Q: The target is a DUF6894 family protein from Sphingomonas sp. ZFBP2030: MSLFYLNLRTTTDFIGGEDGIELPSLAAAVATAAVSARDIMSEAVQDGDLQLGETIEIHDAQGRFLSAVHFCDVLKIRLGAREIVARA

The starting minibinder is: MNEIQRIKQRYKLMFQLMVHRLKRALKYIKENDEDDDDDDEEFKAVYEAYVDRIFRRLPKLARELKELGVSEEEIIDVIEDMIDYVIKLLKKVL

The predicted pose of the binder on its target:
Amino acid sequence: MSLFYLNLRTTTDFIGGEDGIELPSLAAAVATAAVSARDIMSEAVQDGDLQLGETIEIHDAQGRFLSAVHFCDVLKIRLGAREIVARA
Amino acid sequence: MNEIQRIKQRYKLMFQLMVHRLKRALKYIKENDEDDDDDDEEFKAVYEAYVDRIFRRLPKLARELKELGVSEEEIIDVIEDMIDYVIKLLKKVL
């Protein structure tokens, strides 16, 4: 178990300052962030305003960057028979 | 493993982003004063709409906890913590 901080990054702002969460690994923190991003985007769809440019950054207890989960990377978006990749 | 803590973290992140978007929407209204007489009315309408959307997520949180077998007493404690958290976030908006 290690302490991870899941922080929000928009195109212009960084939103930190939450208490950390104890998770068994960085991979678990990435998975947790991916679930959170999908839940946030599900809410945004209900409001009619889906934004794909946000990121959940994973930091350690000293504020060091460990990994990031981009909102656009945790969805598959299809138009007709084609899958649309919002960005890499 | 504490699934309650994972669910709480997910909702906290969602509320942080929703309040951030509220802040930006209200800032736009104040900086765009093409309609001076209606600024306060639009400001209030946007604020109330976001607050309504935020608080409507609490019944869903309660249902998720109930499906995990969390006691009603502990569900109430979690919901109260989330309300306090949302209020703290909203104080920074105004």

A: Every structure and binding effect discussed here is a computer prediction, not a measurement.

Q: In the binder's first helix, Q9 touches target I21, R10 meets target V35, S36 and D39, and L17 meets target E54 and F71. Binder K60 has no steady partner. Does combining Q9->V, R10->Y, L17->R and K60->L strengthen or weaken the complex?

A: Weakens it, in the prediction, so the starting design remains the parent. The binder shifts, and its R17 forms a salt bridge with target E54, but Y10 cannot keep the one with target D39. That loss may matter, though no substitution is isolated here.

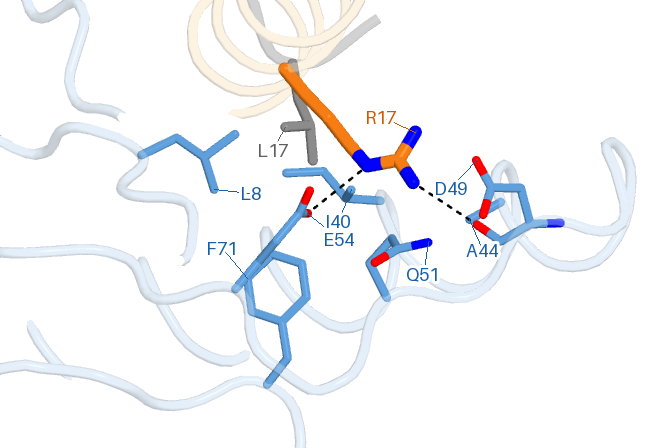
L17->R, with the old side chain gray, the new one orange, and target residues including L8, D49 and E54 blue. Each close-up shows one of several predicted models, with close polar atoms joined by dashes; the discussion ignores those that don't recur across predictions.

Q: Binder R21 pairs with target E54, R57 with target E43, and Y85 hydrogen-bonds to target E18, while M18 lacks a steady contact. If M18->Y, R21->T, R57->H and Y85->H were the only differences, would binding remain the same?

A: No, it is predicted to decrease, and the parent stays. Both histidines make hydrogen bonds, but Y18 and T21 only graze the target. Giving up salt bridges to this acidic surface is a plausible cause.

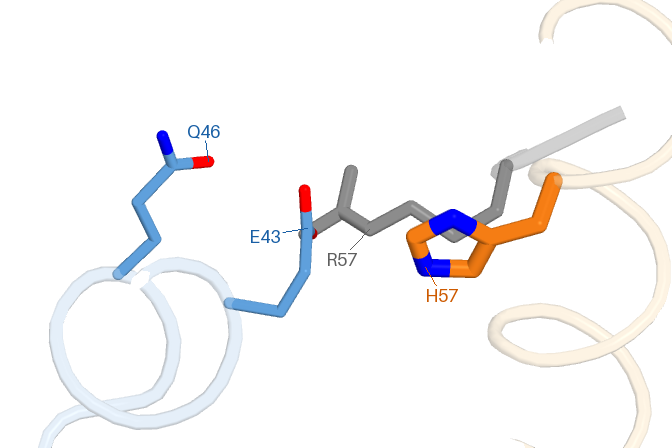
R57->H beside target E43 and Q46.

Q: Binder H20 lies against target T10, D13 and I15, and R53 pairs with target D47; L17 and Y85 sit as before. L17->A, H20->E, R53->K and Y85->L: good idea or bad idea?

A: Neither, really. Predicted binding holds steady, and the variant is not kept. A17 touches target I40, K53 preserves the salt bridge, and L85 loses contact. E20 brings a like charge near target D13, so gains and losses may cancel.

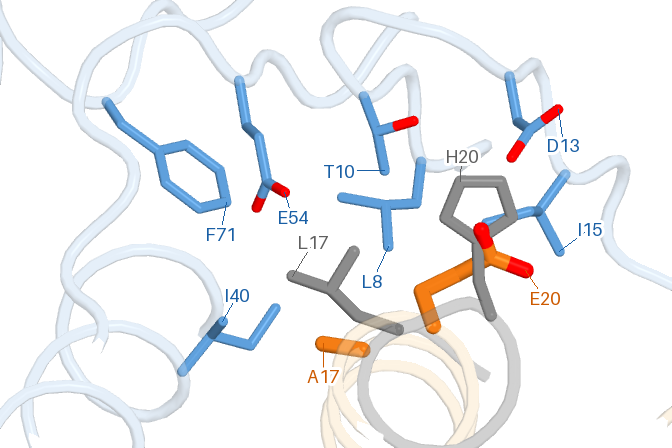
H20->E and L17->A among target T10, D13, I15 and I40.

Q: Binder Q9 rests on target I21. Would you classify binding after Q9->M alone as increased, decreased or unchanged?

A: Increased, as modelled, making this the new parent. M9 keeps target I21 and also reaches target L6. A flexible nonpolar side chain probably suits this hydrophobic patch better than a polar amide.

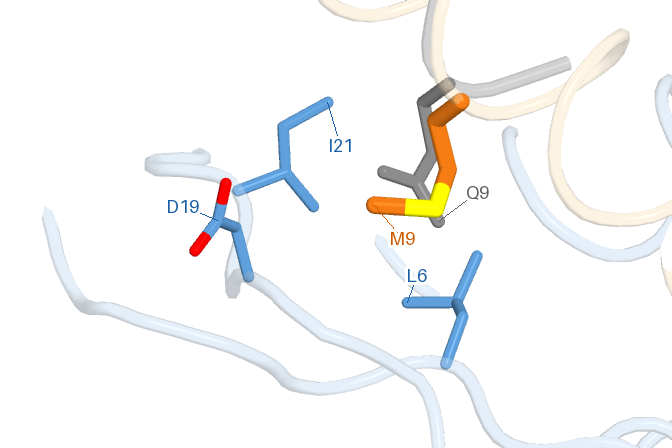
Q9->M near target L6, D19 and I21.

Q: Binder R53, in the second helix, lies against target D47. What happens with R53->N?

A: Predicted binding gets weaker, so R53 stays. N53 hydrogen-bonds to target D47, but a short neutral side chain probably complements this acidic region less well than a long positive one.

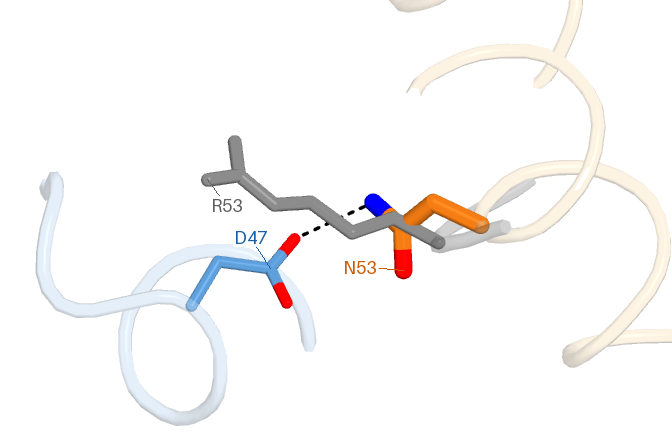
R53->N beside target D47.

Q: Binder M14 touches target I40 and E43. Should I expect M14->L to leave binding intact, or change it?

A: Expect a change for the worse; the parent stands. L14 retains target E43 but misses target I40, perhaps because branched leucine lacks methionine's reach.

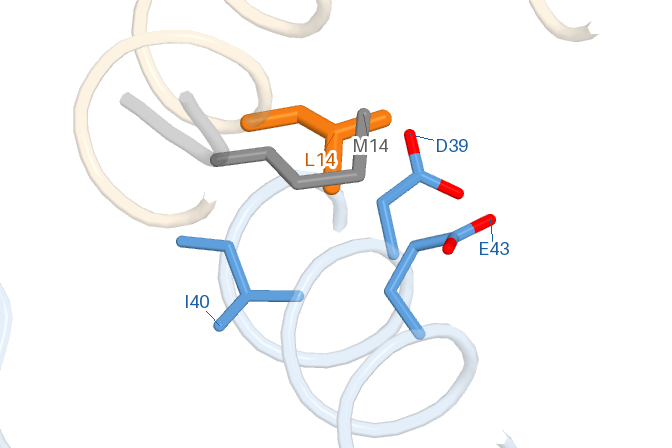
M14->L near target D39, I40 and E43.

Q: Binder L13 nestles against target L6 and L8. Does L13->F strengthen or weaken the complex?

A: Weakens it, by the computation, so leucine remains. The ring touches target L6, N7, S36 and I56, while binder M14, L17 and R53 lose contacts. Its bulk may unsettle the surrounding interface.

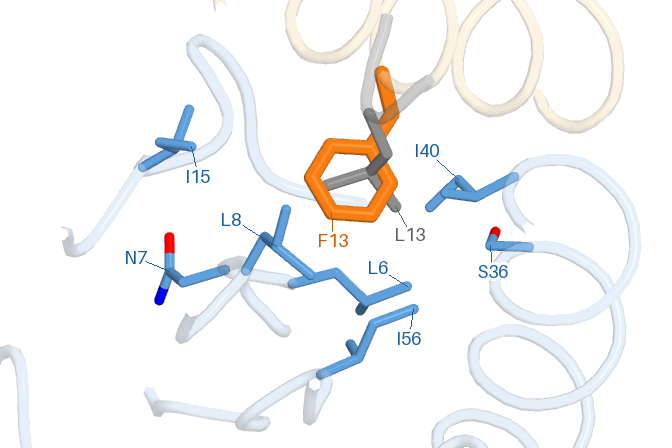
L13->F among target L6, N7, L8, S36 and I56.

Q: Binder N2 grazes target M1 and E22, M14 meets target I40 and E43, L17 meets target E54 and F71, and R57 pairs with target E43. With N2->V, M14->L, L17->G and R57->K, would binding remain the same?

A: No, it is predicted to increase, and this becomes the parent. V2 and G17 only brush the target, while L14 and K57 stay with target E43. Binder Q16 gains a hydrogen bond to the backbone of target L8. Removing bulk at binder position 17 may let the helix settle differently, but the credit cannot be assigned. M14->L is carried along despite faring worse alone.

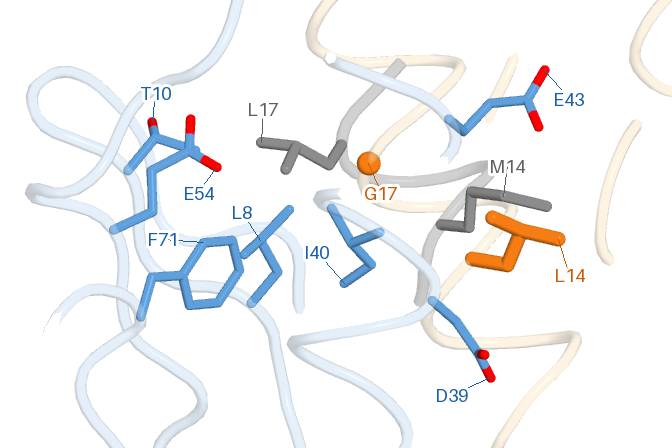
L17->G and M14->L near target L8, I40, E43 and E54.

Q: Binder I7, in the first helix, makes no lasting target contact. Is I7->L a good or bad idea?

A: Good idea: predicted affinity rises, and it joins the parent. L7 makes no lasting contact either, so the interface contacts do not explain the gain.

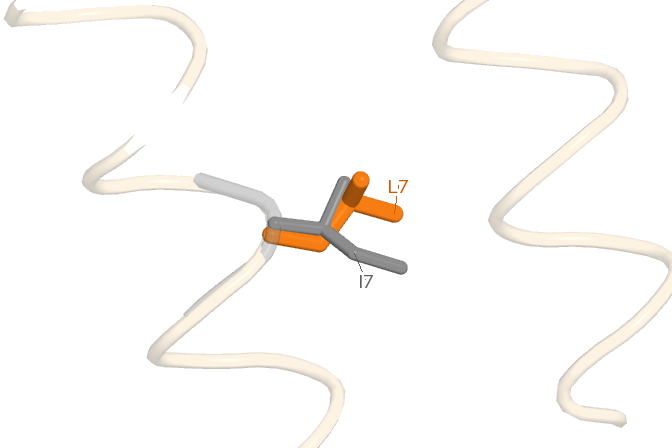
I7->L, with no target residue close enough to draw.

Q: Binder R10 rests on target V35 and pairs with target D39. How would you classify binding after R10->K?

A: Sharply decreased in the prediction, so R10 stays. K10 still forms the salt bridge but loses target V35. Charge alone seems insufficient; arginine's longer reach and flat guanidinium group probably matter.

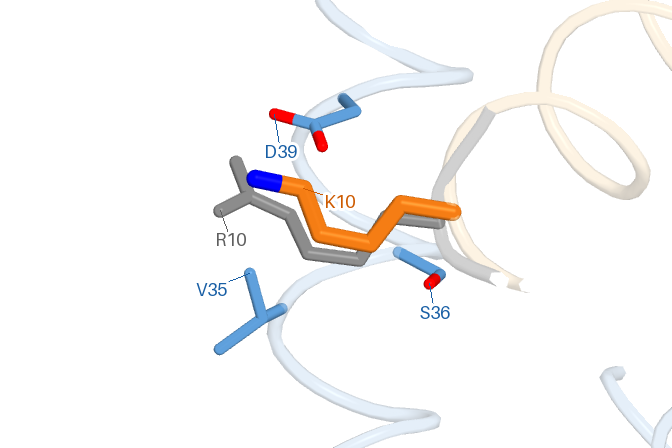
R10->K beside target V35, S36 and D39.

Q: Binder L13 now meets target L6, N7, S36 and I56, H20 hydrogen-bonds to target D13, and K57 pairs with target E43. What happens with L13->F, H20->F and K57->L?

A: Modelled binding gets much weaker, and the parent is retained. F13 adds target L8 and I40, and F20 touches target T10 and E54, but the hydrogen bond and salt bridge vanish. Extra nonpolar contact apparently cannot replace them, and F13 may again be too bulky.

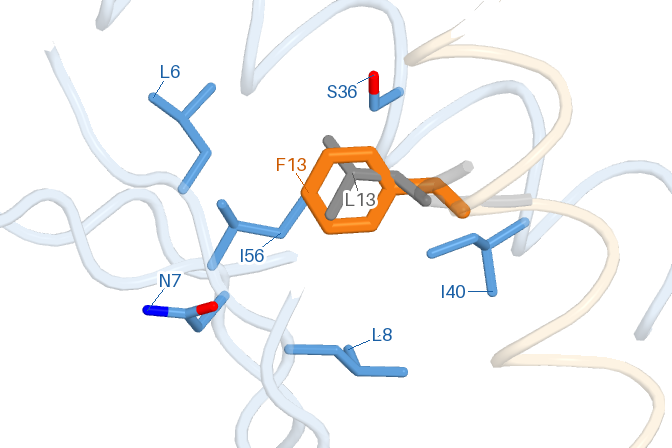
L13->F among target L6, L8, S36, I40 and I56.

Q: Binder Q5 touches target I21, M18 now touches target E43, and K23 pairs with target D13. Should Q5->L, M18->I and K23->S leave binding intact?

A: No, the predicted change is much for the worse, so none is kept. L5 holds target I21, I18 hardly reaches target E43, and S23 loses the salt bridge. Binder R6, H20 and Y50 also lose hydrogen bonds. Disruption around target D13 may be part of the cause.

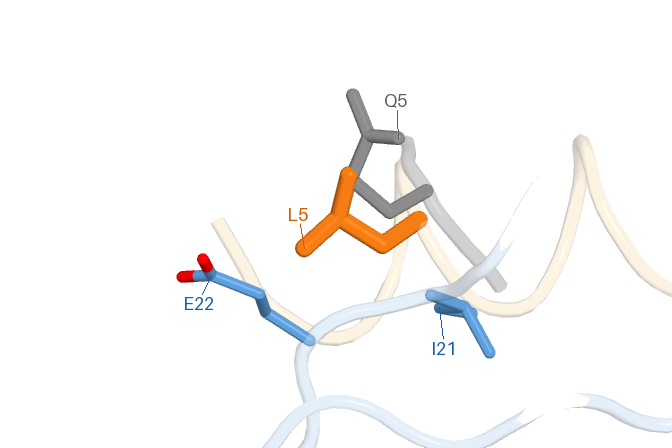
Q5->L beside target I21 and E22.

Q: Binder R6 touches target L23 and hydrogen-bonds to target T32, while K12 and R24 pair with target D19 and D49, respectively. Do R6->Q, K12->T and R24->M together strengthen or weaken the complex?

A: They strengthen it, as predicted, giving a new parent. Q6 keeps arginine's contacts, T12 loses touch, and M24 skims target T12 and D13. Binder H20 gains a hydrogen bond to target T10. The lost salt bridges appear dispensable, though the source of the gain is unclear.

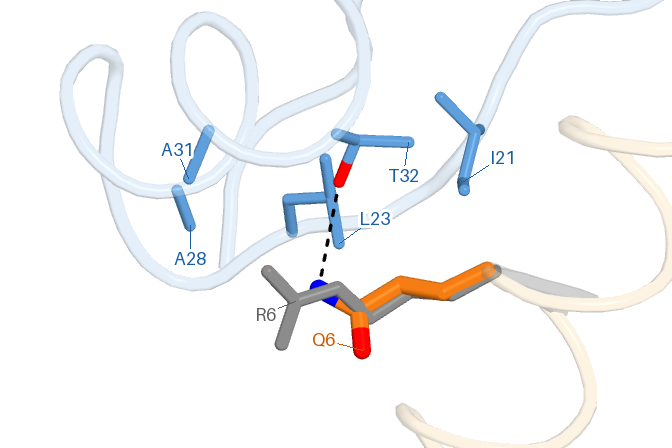
R6->Q near target I21, L23 and T32.

Q: Binder K27 has no regular target partner. If K27->E were the only difference, would binding remain the same?

A: Yes, about the same in the model, and K27 stays. E27 has no partner either, which probably explains why reversing the charge matters little.

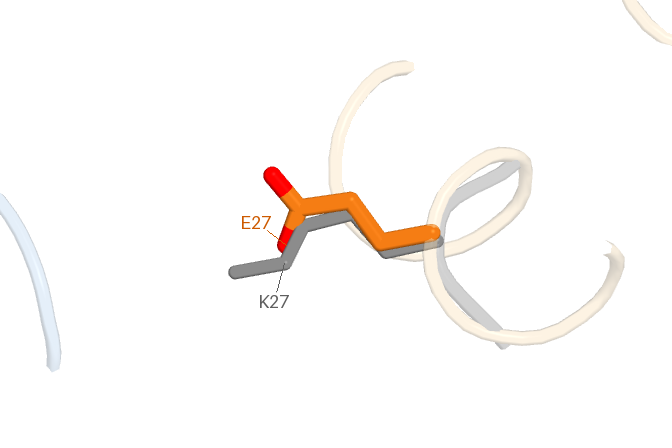
K27->E, with no target residue near enough to show.

Q: Binder G17 brushes target L8 and I40, while binder D36, in a loop, and K66 make no steady contact. G17->A, D36->G and K66->R: good idea or bad?

A: Neither; computed binding holds steady, and the parent is unchanged. A17 settles against target I40, while G36 and R66 remain unengaged. There seems to be room for a methyl group, without clear benefit.

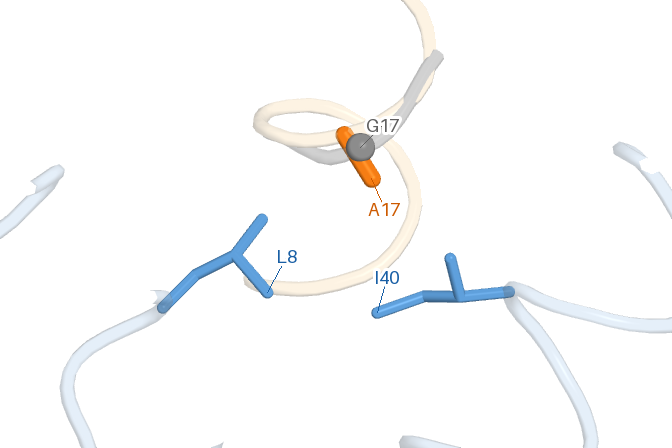
G17->A beside target L8 and I40.

Q: Binder Y85, in the third helix, no longer contacts the target consistently. Is binding after Y85->L increased, decreased or unchanged?

A: Essentially unchanged in the prediction, so Y85 remains. L85 also finds no partner, suggesting this position contributes little to the present interface.

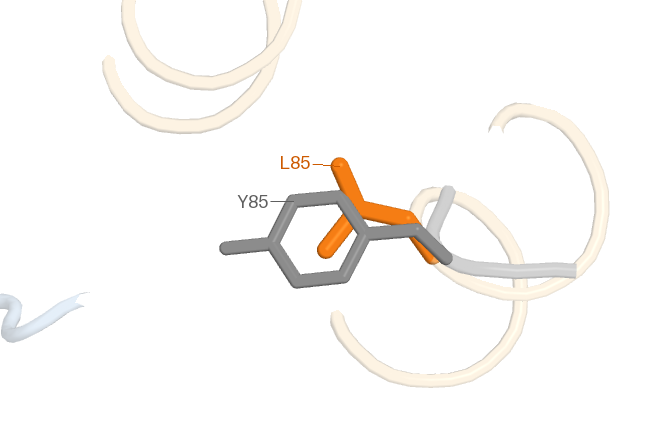
Y85->L, with no target residue within drawing range.

Q: Binder Q6 meets target L23 and T32, L13 meets target L6 and S36, and L14 meets target D39 and E43. What happens with Q6->S, L13->M and L14->K?

A: Binding is predicted to weaken, and the variant is dropped. M13 adds target L8 and I56, and K14 pairs with target E43, but short S6 loses the hydrogen bond to target T32. That loss may outweigh the additions, though any of the substitutions could contribute.

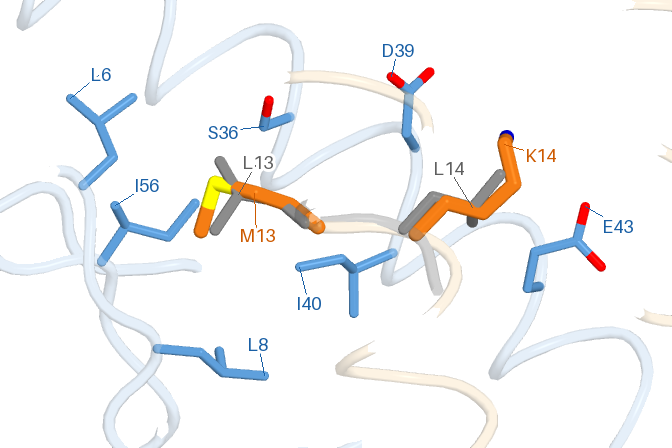
L13->M and L14->K among target L6, L8, S36, E43 and I56.

Q: Which design is best overall?

A: The last parent, predicted to bind far better than the start, with a confidently modelled interface. It carries N2->V, R6->Q, I7->L, Q9->M, K12->T, M14->L, L17->G, R24->M and R57->K: MVEIQQLKMRYTLLFQGMVHRLKMALKYIKENDEDDDDDDEEFKAVYEAYVDRIFRKLPKLARELKELGVSEEEIIDVIEDMIDYVIKLLKKVL

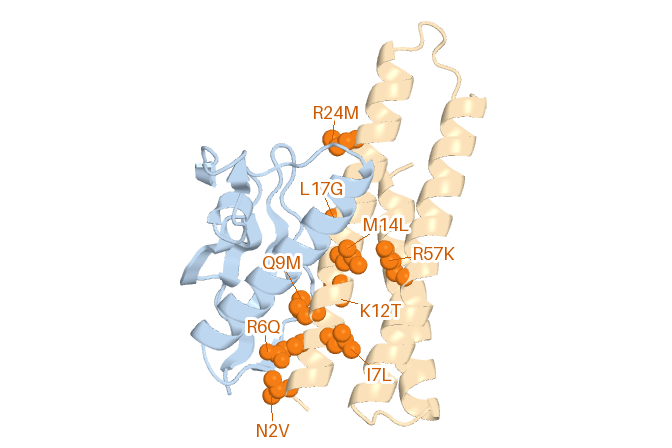
The final complex, with the target pale blue, the binder pale orange, and side chains that differ from the start as orange spheres.

Q: What does this target want from a binder?

A: The predictions favor a first helix offering moderately sized nonpolar side chains: M9 against target L6 and I21, and L13 against target L6 and S36. Glycine or alanine fits at binder position 17, and position 6 seems to need enough length to hydrogen-bond to target T32.

They also favor specific partners for the acidic surface. Clearest is arginine at binder position 10, facing target D39. Binder H20 and K23 engage target D13, while R21, R53 and K57 cover target E43 and D47.

They disfavor phenylalanine at binder position 13, lysine at 10, asparagine at 53, and combinations that strip polar partners from target D13 or E43. Extra contacts alone do not guarantee better predicted binding.